# Side-chain replacements in a minibinder against a clostridial tRNA deaminase

The site on this tRNA-specific adenosine deaminase from Clostridia poses a problem of mixed chemistry. Its helices expose methionine, leucine and isoleucine alongside lysine and asparagine, so a binder has to cover nonpolar surface while accommodating charged and polar neighbours. All structures and effects on binding here are computed predictions, not measurements.

Target sequence: MKEKRPSWHEIFMEHALVASKRSTCLKHKTGAVLVLNNHIIATGYNGAPSKLKHCAATGCMQERDDVRPEERPGLCRAVHAEMNCLIQAAKHGHSVNGGYLYVNHPPCPMCAKLMVNAGISRVYYSGGDLDKTTADILQEADVSLIKL

Starting binder, 69 residues: GPTFAELKAEGEALLEELAAEGVDEEELAMLRLFFRKVVSDKDDGSDPAPRGAGTVVRILRRFLEQARQ

This is the structural model for those sequences.
Amino acid sequence: MKEKRPSWHEIFMEHALVASKRSTCLKHKTGAVLVLNNHIIATGYNGAPSKLKHCAATGCMQERDDVRPEERPGLCRAVHAEMNCLIQAAKHGHSVNGGYLYVNHPPCPMCAKLMVNAGISRVYYSGGDLDKTTADILQEADVSLIKL
Amino acid sequence: GPTFAELKAEGEALLEELAAEGVDEEELAMLRLFFRKVVSDKDDGSDPAPRGAGTVVRILRRFLEQARQ
Repeated sequence: MKEKRPSWHEIFMEHALVASKRSTCLKHKTGAVLVLNNHIIATGYNGAPSKLKHCAATGCMQERDDVRPEERPGLCRAVHAEMNCLIQAAKHGHSVNGGYLYVNHPPCPMCAKLMVNAGISRVYYSGGDLDKTTADILQEADVSLIKL
Repeated sequence: GPTFAELKAEGEALLEELAAEGVDEEELAMLRLFFRKVVSDKDDGSDPAPRGAGTVVRILRRFLEQARQ
């Protein structure tokens, strides 16, 4: 019996997984690819900005014992894979409007807002349960959201 | 079309307007970082990509429009 040929969406999600292997995040290694007209035009992975030390060298800032819960959201210096993917596309002059974004982690509400305002038309994700706020943002903006 | 310097100045102004509108601090920090990564890493007088700066300016305008609603 012949093995099932993977769909394009499965292949692009595998590329997001490959990109995630470069991540320096201690908690979750996330990768993303941006696809336009069936071509990967950008990739990204989560991690500290390129001019800052990686979390492997500093430890996770949110997990420090002296941090109050209300301070945690502002301490993580990591840039999400989706955002880095959009940054790469923009720096190279690629139009992102109408693109499909594949990410191997559920996107957060903040990245959802960024993807909507960048003109992303479809988001494929894997690797966990989606935040309801993210789902609501994408649905209201008529951005397709598919779990793989 | 607009130059890189003009687009950078517009983006900086949009970020200041977003701050003045009282946009959530975490969201504003994300937008400042997004802008910096697209434009500031190449802003040493060399030839940055004007289309990249245009893209981020369009995104910032959409955030500002939403903040004013």

At the start, the binder's second helix lays Met30, Leu33, Phe34 and Val38 across the nonpolar patch, while its third helix meets the target around Asn117. Binder Glu27 and Asp41 form salt bridges with target Lys113 and Lys91, respectively. Each trial modifies the best design so far and is compared with it.

## Trial 1: methionine 30 to phenylalanine, arginine 51 to leucine, isoleucine 59 to leucine

Honestly, this mutant looks like a large step backward in the prediction. Phe30 keeps methionine's contacts with target Met83 and Met110 and adds Leu114, while Leu51 settles against target Gly93. However, Leu59 loses target Ala118, and the binder's Asp41 salt bridge disappears. The blame cannot be divided among the replacements.

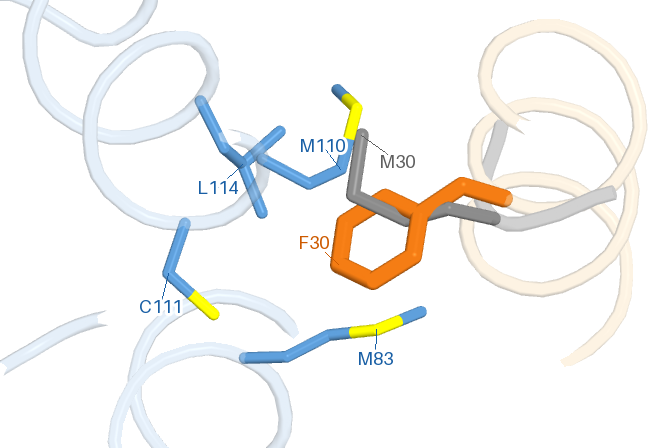
Methionine 30 to phenylalanine, with the old side chain in gray, the new one in orange, and target Met83, Met110 and Leu114 in blue. These views use one predicted model apiece and draw its polar contacts as dashes; only those that persist from model to model count as bonds in the text.

## Trial 2: glutamate 27 to methionine, glutamine 66 to isoleucine

This variant's affinity is estimated to be lower than that of the best design so far. Met27 trades the salt bridge for packing against target Met110 and Lys113. Ile66 cannot make glutamine's hydrogen bond to target Asn117 and only grazes it. The new packing may not repay these polar losses.

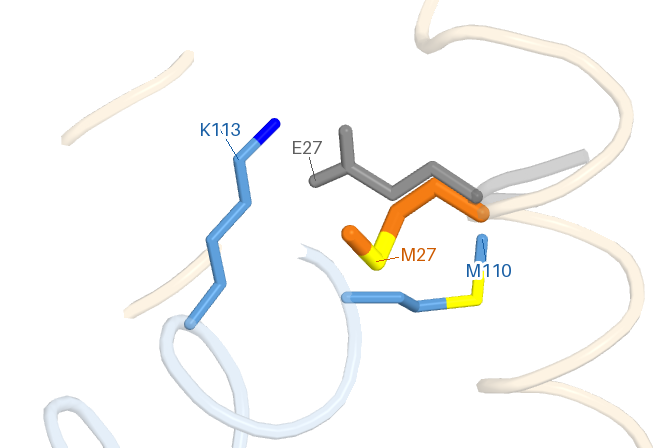
Glutamate 27 to methionine, beside target Met110 and Lys113.

## Trial 3: glutamate 27 to methionine, leucine 33 to methionine, arginine 62 to threonine

On this prediction, the replacements would make binding weaker. Met27 again gives up the salt bridge, and Met33 reaches target Val79 as well as Met83. The shorter Thr62 still touches target Asn117 but loses arginine's hydrogen bond to its backbone, a possible cost.

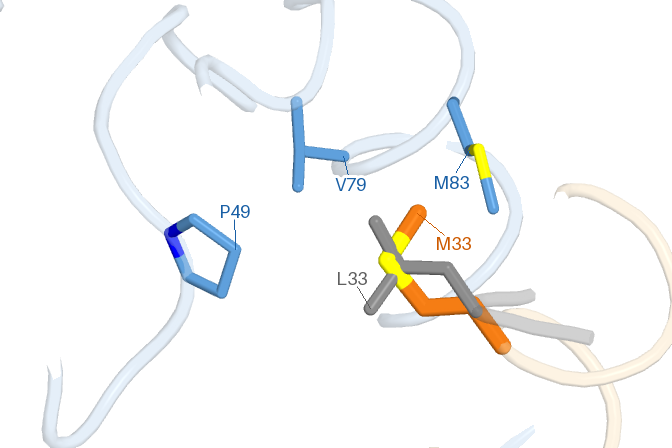
Leucine 33 to methionine, near target Pro49, Val79 and Met83.

## Trial 4: phenylalanine 34 to tryptophan, aspartate 41 to serine, glycine 52 to proline

This sequence is predicted to bind far more loosely, and no reliable complex emerges. Phe34 normally sits among target Met83, Leu86, Ile87 and Leu114, where tryptophan may be too bulky. Ser41 also lacks the charge for a salt bridge, and proline could distort the binder's third helix.

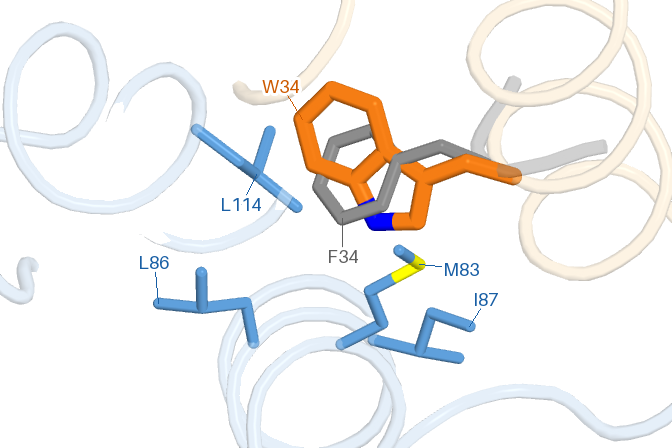
Phenylalanine 34 to tryptophan, among target Met83, Leu86, Ile87 and Leu114.

## Trial 5: glutamate 27 to serine, phenylalanine 63 to tyrosine

As modelled, this mutant looks like a major setback, with no dependable binding geometry. Ser27 offers neither charge nor much packing surface. Phe63 lies against target Lys113, Leu114 and Asn117, and that snug setting may have no place for an added hydroxyl.

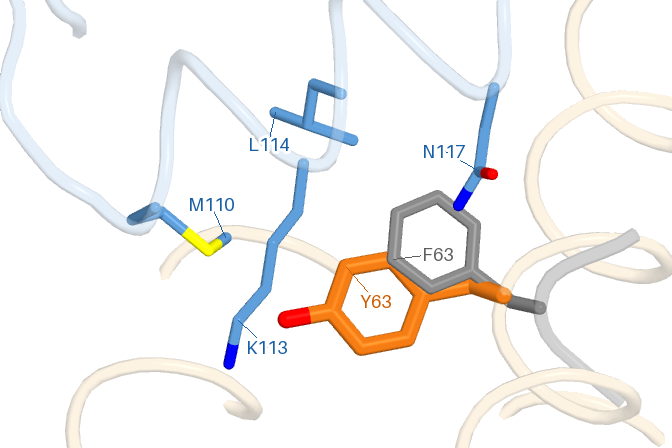
Phenylalanine 63 to tyrosine, near target Lys113, Leu114 and Asn117.

## Trial 6: valine 38 to glutamate, aspartate 41 to arginine

The estimated affinity falls far below that of the best design so far. Glu38 hydrogen-bonds to the backbone of target Lys91, but puts a carboxylate against nonpolar Ile87 and Ala90, where valine sat. Arg41 reverses the charge that paired with Lys91 and loses steady contact. Either change could be costly.

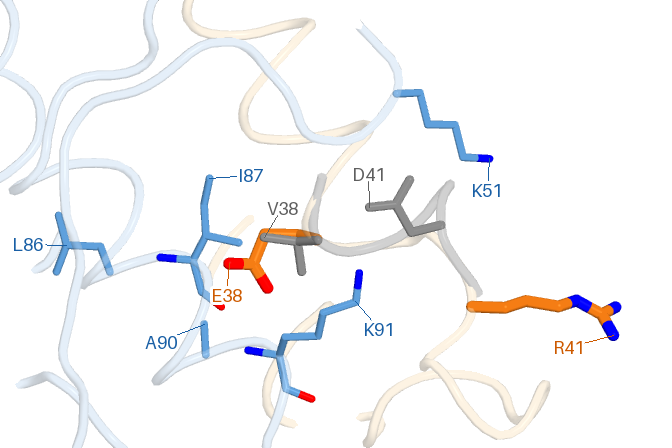
Valine 38 to glutamate and aspartate 41 to arginine, near target Ile87, Ala90 and Lys91.

## Trial 7: phenylalanine 34 to tryptophan, threonine 55 to valine

These replacements are predicted to make binding much weaker, and the binder's placement becomes uncertain. Thr55 only brushes target Ala90, and valine is similar in size. Suspicion therefore falls on Trp34, shared with trial 4, though it is never tested alone.

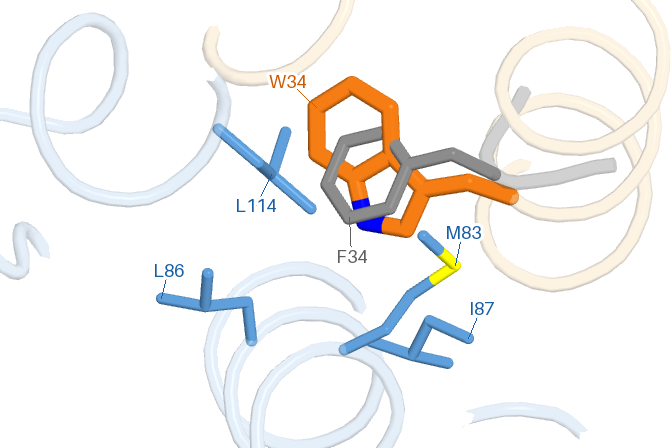
Phenylalanine 34 to tryptophan, with target Met83, Leu86, Ile87 and Leu114.

## Trial 8: methionine 30 to tryptophan, lysine 42 to tyrosine, arginine 62 to serine

This sequence is expected to bind much more loosely, and its docking is unresolved. A rigid indole may not fit where Met30 lies against target Met83 and Met110. Ser62 is probably too short for arginine's hydrogen bond, while Lys42, in a binder loop, has no steady contact to lose.

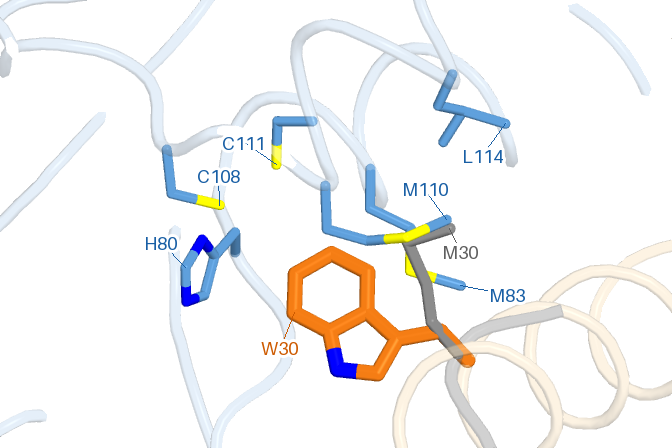
Methionine 30 to tryptophan, near target Met83, Met110 and Leu114.

## Trial 9: glutamate 26 to serine, methionine 30 to leucine, phenylalanine 34 to valine

In the prediction, this mutant looks like a big step backward. Ser26 loses target Met110, while Leu30 keeps methionine's partners. Val34 retains only target Ile87, giving up Met83, Leu86 and Leu114. An underfilled nonpolar centre is a plausible explanation.

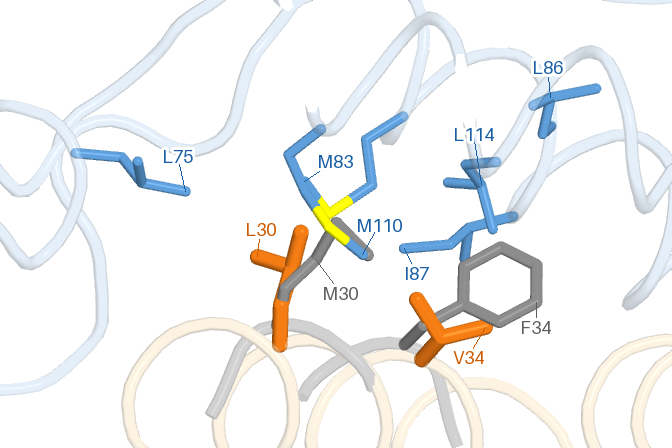
Phenylalanine 34 to valine and methionine 30 to leucine, near target Met83, Ile87, Met110 and Leu114.

## Trial 10: leucine 33 to methionine, aspartate 41 to tryptophan, glutamine 66 to histidine

This variant's affinity is estimated to be lower than that of the best design so far, still the starting sequence. Met33 again reaches target Val79. Trp41 packs against target Lys91 in place of the salt bridge, and His66 loses the hydrogen bond to target Asn117. Added packing apparently fails to compensate.

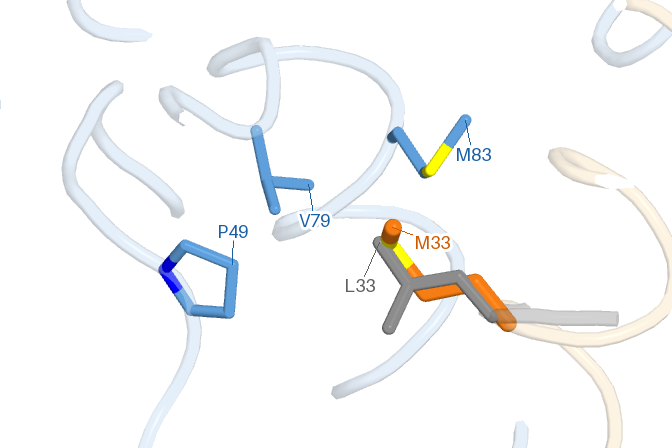
Leucine 33 to methionine, with target Pro49, Val79 and Met83.

## Trial 11: alanine 5 to tyrosine, proline 48 to glutamine

On this prediction, the pair would make binding stronger, and both are carried forward. Position 5, in the binder's first helix, has no steady target contact before or after. Neither has Pro48, in the third helix, but Gln48 packs against target His92 and Gly93 and hydrogen-bonds to the His92 backbone. Glutamine's reach and amide group make it the likelier contributor, though it is not isolated.

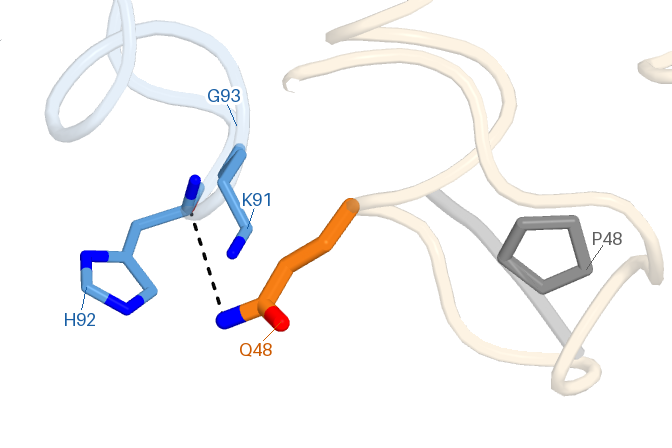
Proline 48 to glutamine near target Lys91, His92 and Gly93, with the old binder laid onto the new pose.

## Trial 12: glutamate 27 to isoleucine, lysine 42 to glutamine

This sequence is predicted to bind more loosely than the trial 11 design. Ile27 surrenders the salt bridge and makes only glancing contact with target Met110 and Lys113. Gln42 gains packing against target Lys91, but binder Gln48 no longer packs against His92.

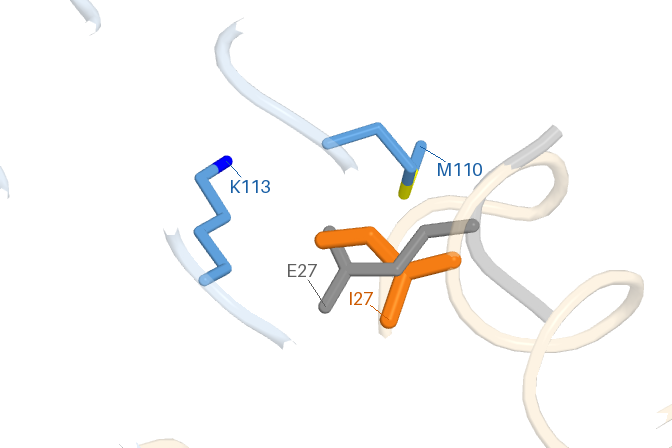
Glutamate 27 to isoleucine, beside target Met110 and Lys113.

## Trial 13: glutamate 27 to isoleucine, lysine 42 to glutamine, glycine 52 to alanine

Honestly, this mutant looks like an improvement in the prediction, and all three replacements are carried forward. Only Ala52 distinguishes it from trial 12, so alanine accounts for the turnaround in this background. Where glycine grazed target Ala90, its methyl group packs against target Lys91, and it may also steady the third helix. Ile27 now rests properly against target Met110 and Lys113, while Gln42 has no steady contact.

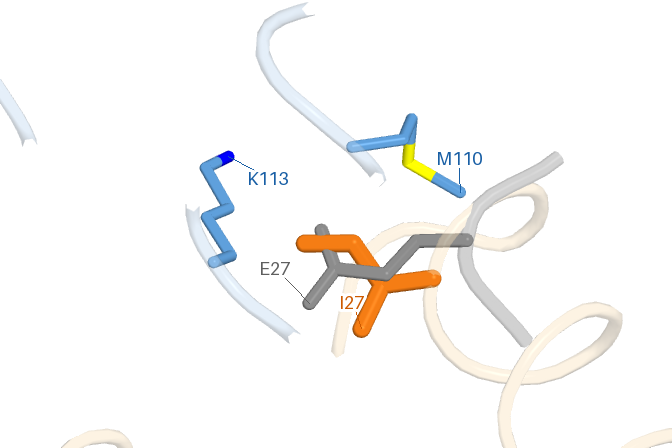
Glutamate 27 to isoleucine, with target Met110 and Lys113.

## Trial 14: lysine 37 to methionine, valine 38 to leucine, phenylalanine 63 to serine

The estimated affinity is far lower than that of the best design so far, with no trustworthy arrangement of the chains. Met37 lacks the amino group for lysine's hydrogen bond to target Ser50. Leu38 may crowd target Ile87 and Ala90, and Ser63 removes the ring that covers target Leu114.

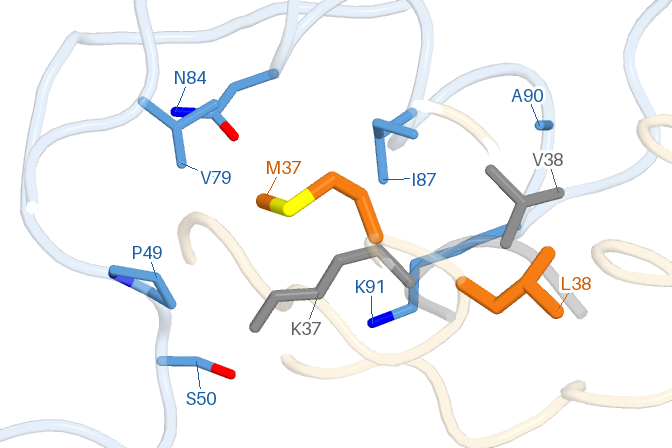
Lysine 37 to methionine and valine 38 to leucine, near target Ser50, Ile87 and Ala90.

## Trial 15: isoleucine 27 to tryptophan, phenylalanine 34 to isoleucine

These replacements would, by prediction, weaken binding greatly, and no convincing complex forms. Trp27 may be too large beside target Met110 and Lys113. Ile34 stays nonpolar but probably cannot span the patch as phenylalanine does.

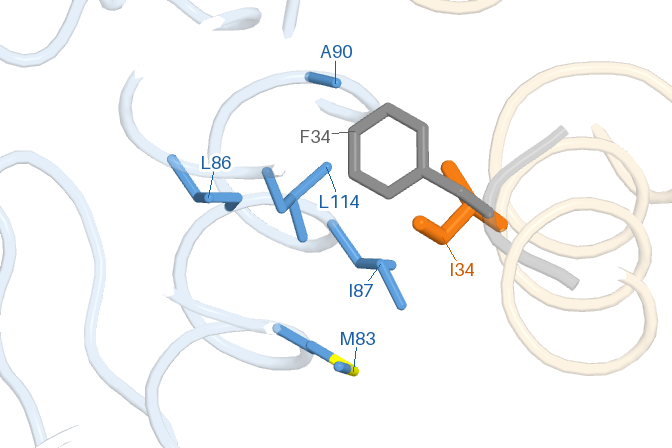
Phenylalanine 34 to isoleucine, among target Met83, Leu86, Ile87 and Leu114.

## Trial 16: isoleucine 27 to valine, leucine 33 to phenylalanine, arginine 51 to glutamate

This sequence is computed to bind more loosely. The smaller Val27 keeps target Met110 but loses Lys113. Phe33 shifts to target Val79 and Ile87, leaving Met83, which binder Phe34 also loses. Glu51 drops the hydrogen bond that Arg51 now makes to the backbone of target Gly93.

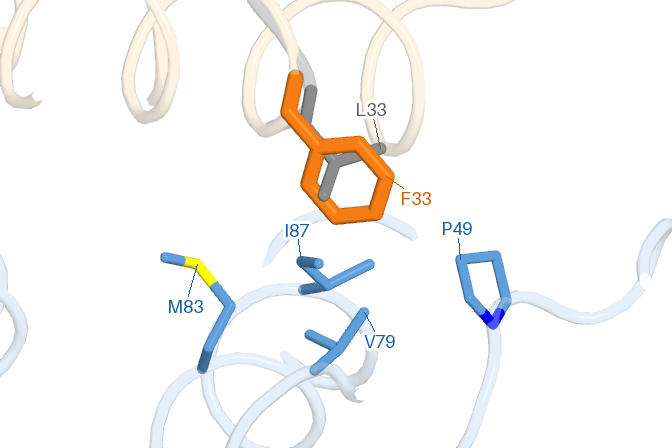
Leucine 33 to phenylalanine, near target Val79, Met83 and Ile87.

## The resulting design

The best design overall comes from trial 13 and carries Tyr5, Ile27, Gln42, Gln48 and Ala52. Its interface is modelled with confidence, and it is predicted to bind far better than the start.

Final sequence: GPTFYELKAEGEALLEELAAEGVDEEILAMLRLFFRKVVSDQDDGSDQAPRAAGTVVRILRRFLEQARQ

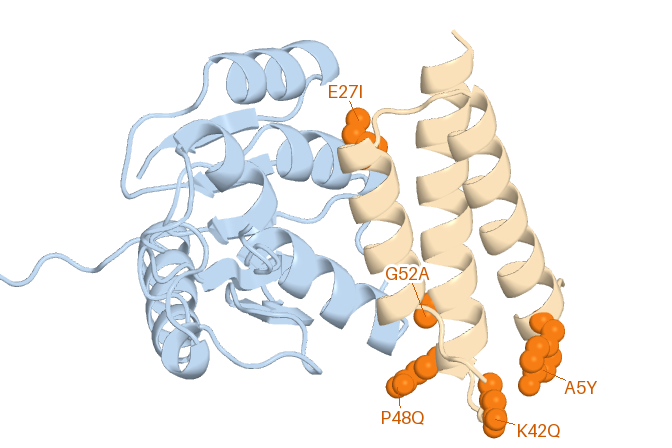
The whole final complex, with the target in pale blue, the binder in pale orange and the side chains that differ from the start as orange spheres.

## What this target wants from a binder

The predictions favor a closely fitted nonpolar centre: binder Phe34 over target Met83, Leu86, Ile87 and Leu114, flanked by flexible Met30, compact Val38 and aromatic Phe63. Every variant altering one of these fares far worse, although always with other replacements present. Leu33 and Ile59 are also worth keeping.

Around that centre, the predictions favor side chains long enough to hydrogen-bond: binder Lys37 to target Ser50, Arg51 to Gly93, and Arg62 and Gln66 to Asn117. Binder Gln48 against target His92 and Ala52 against Lys91 extend the interface. Neither starting salt bridge appears in the final model, but isoleucine at binder position 27 is favored only together with Ala52.

The changes to avoid, on these predictions, are larger or smaller side chains in the centre, charge at binder position 38, and the loss of hydrogen bonds to target Asn117.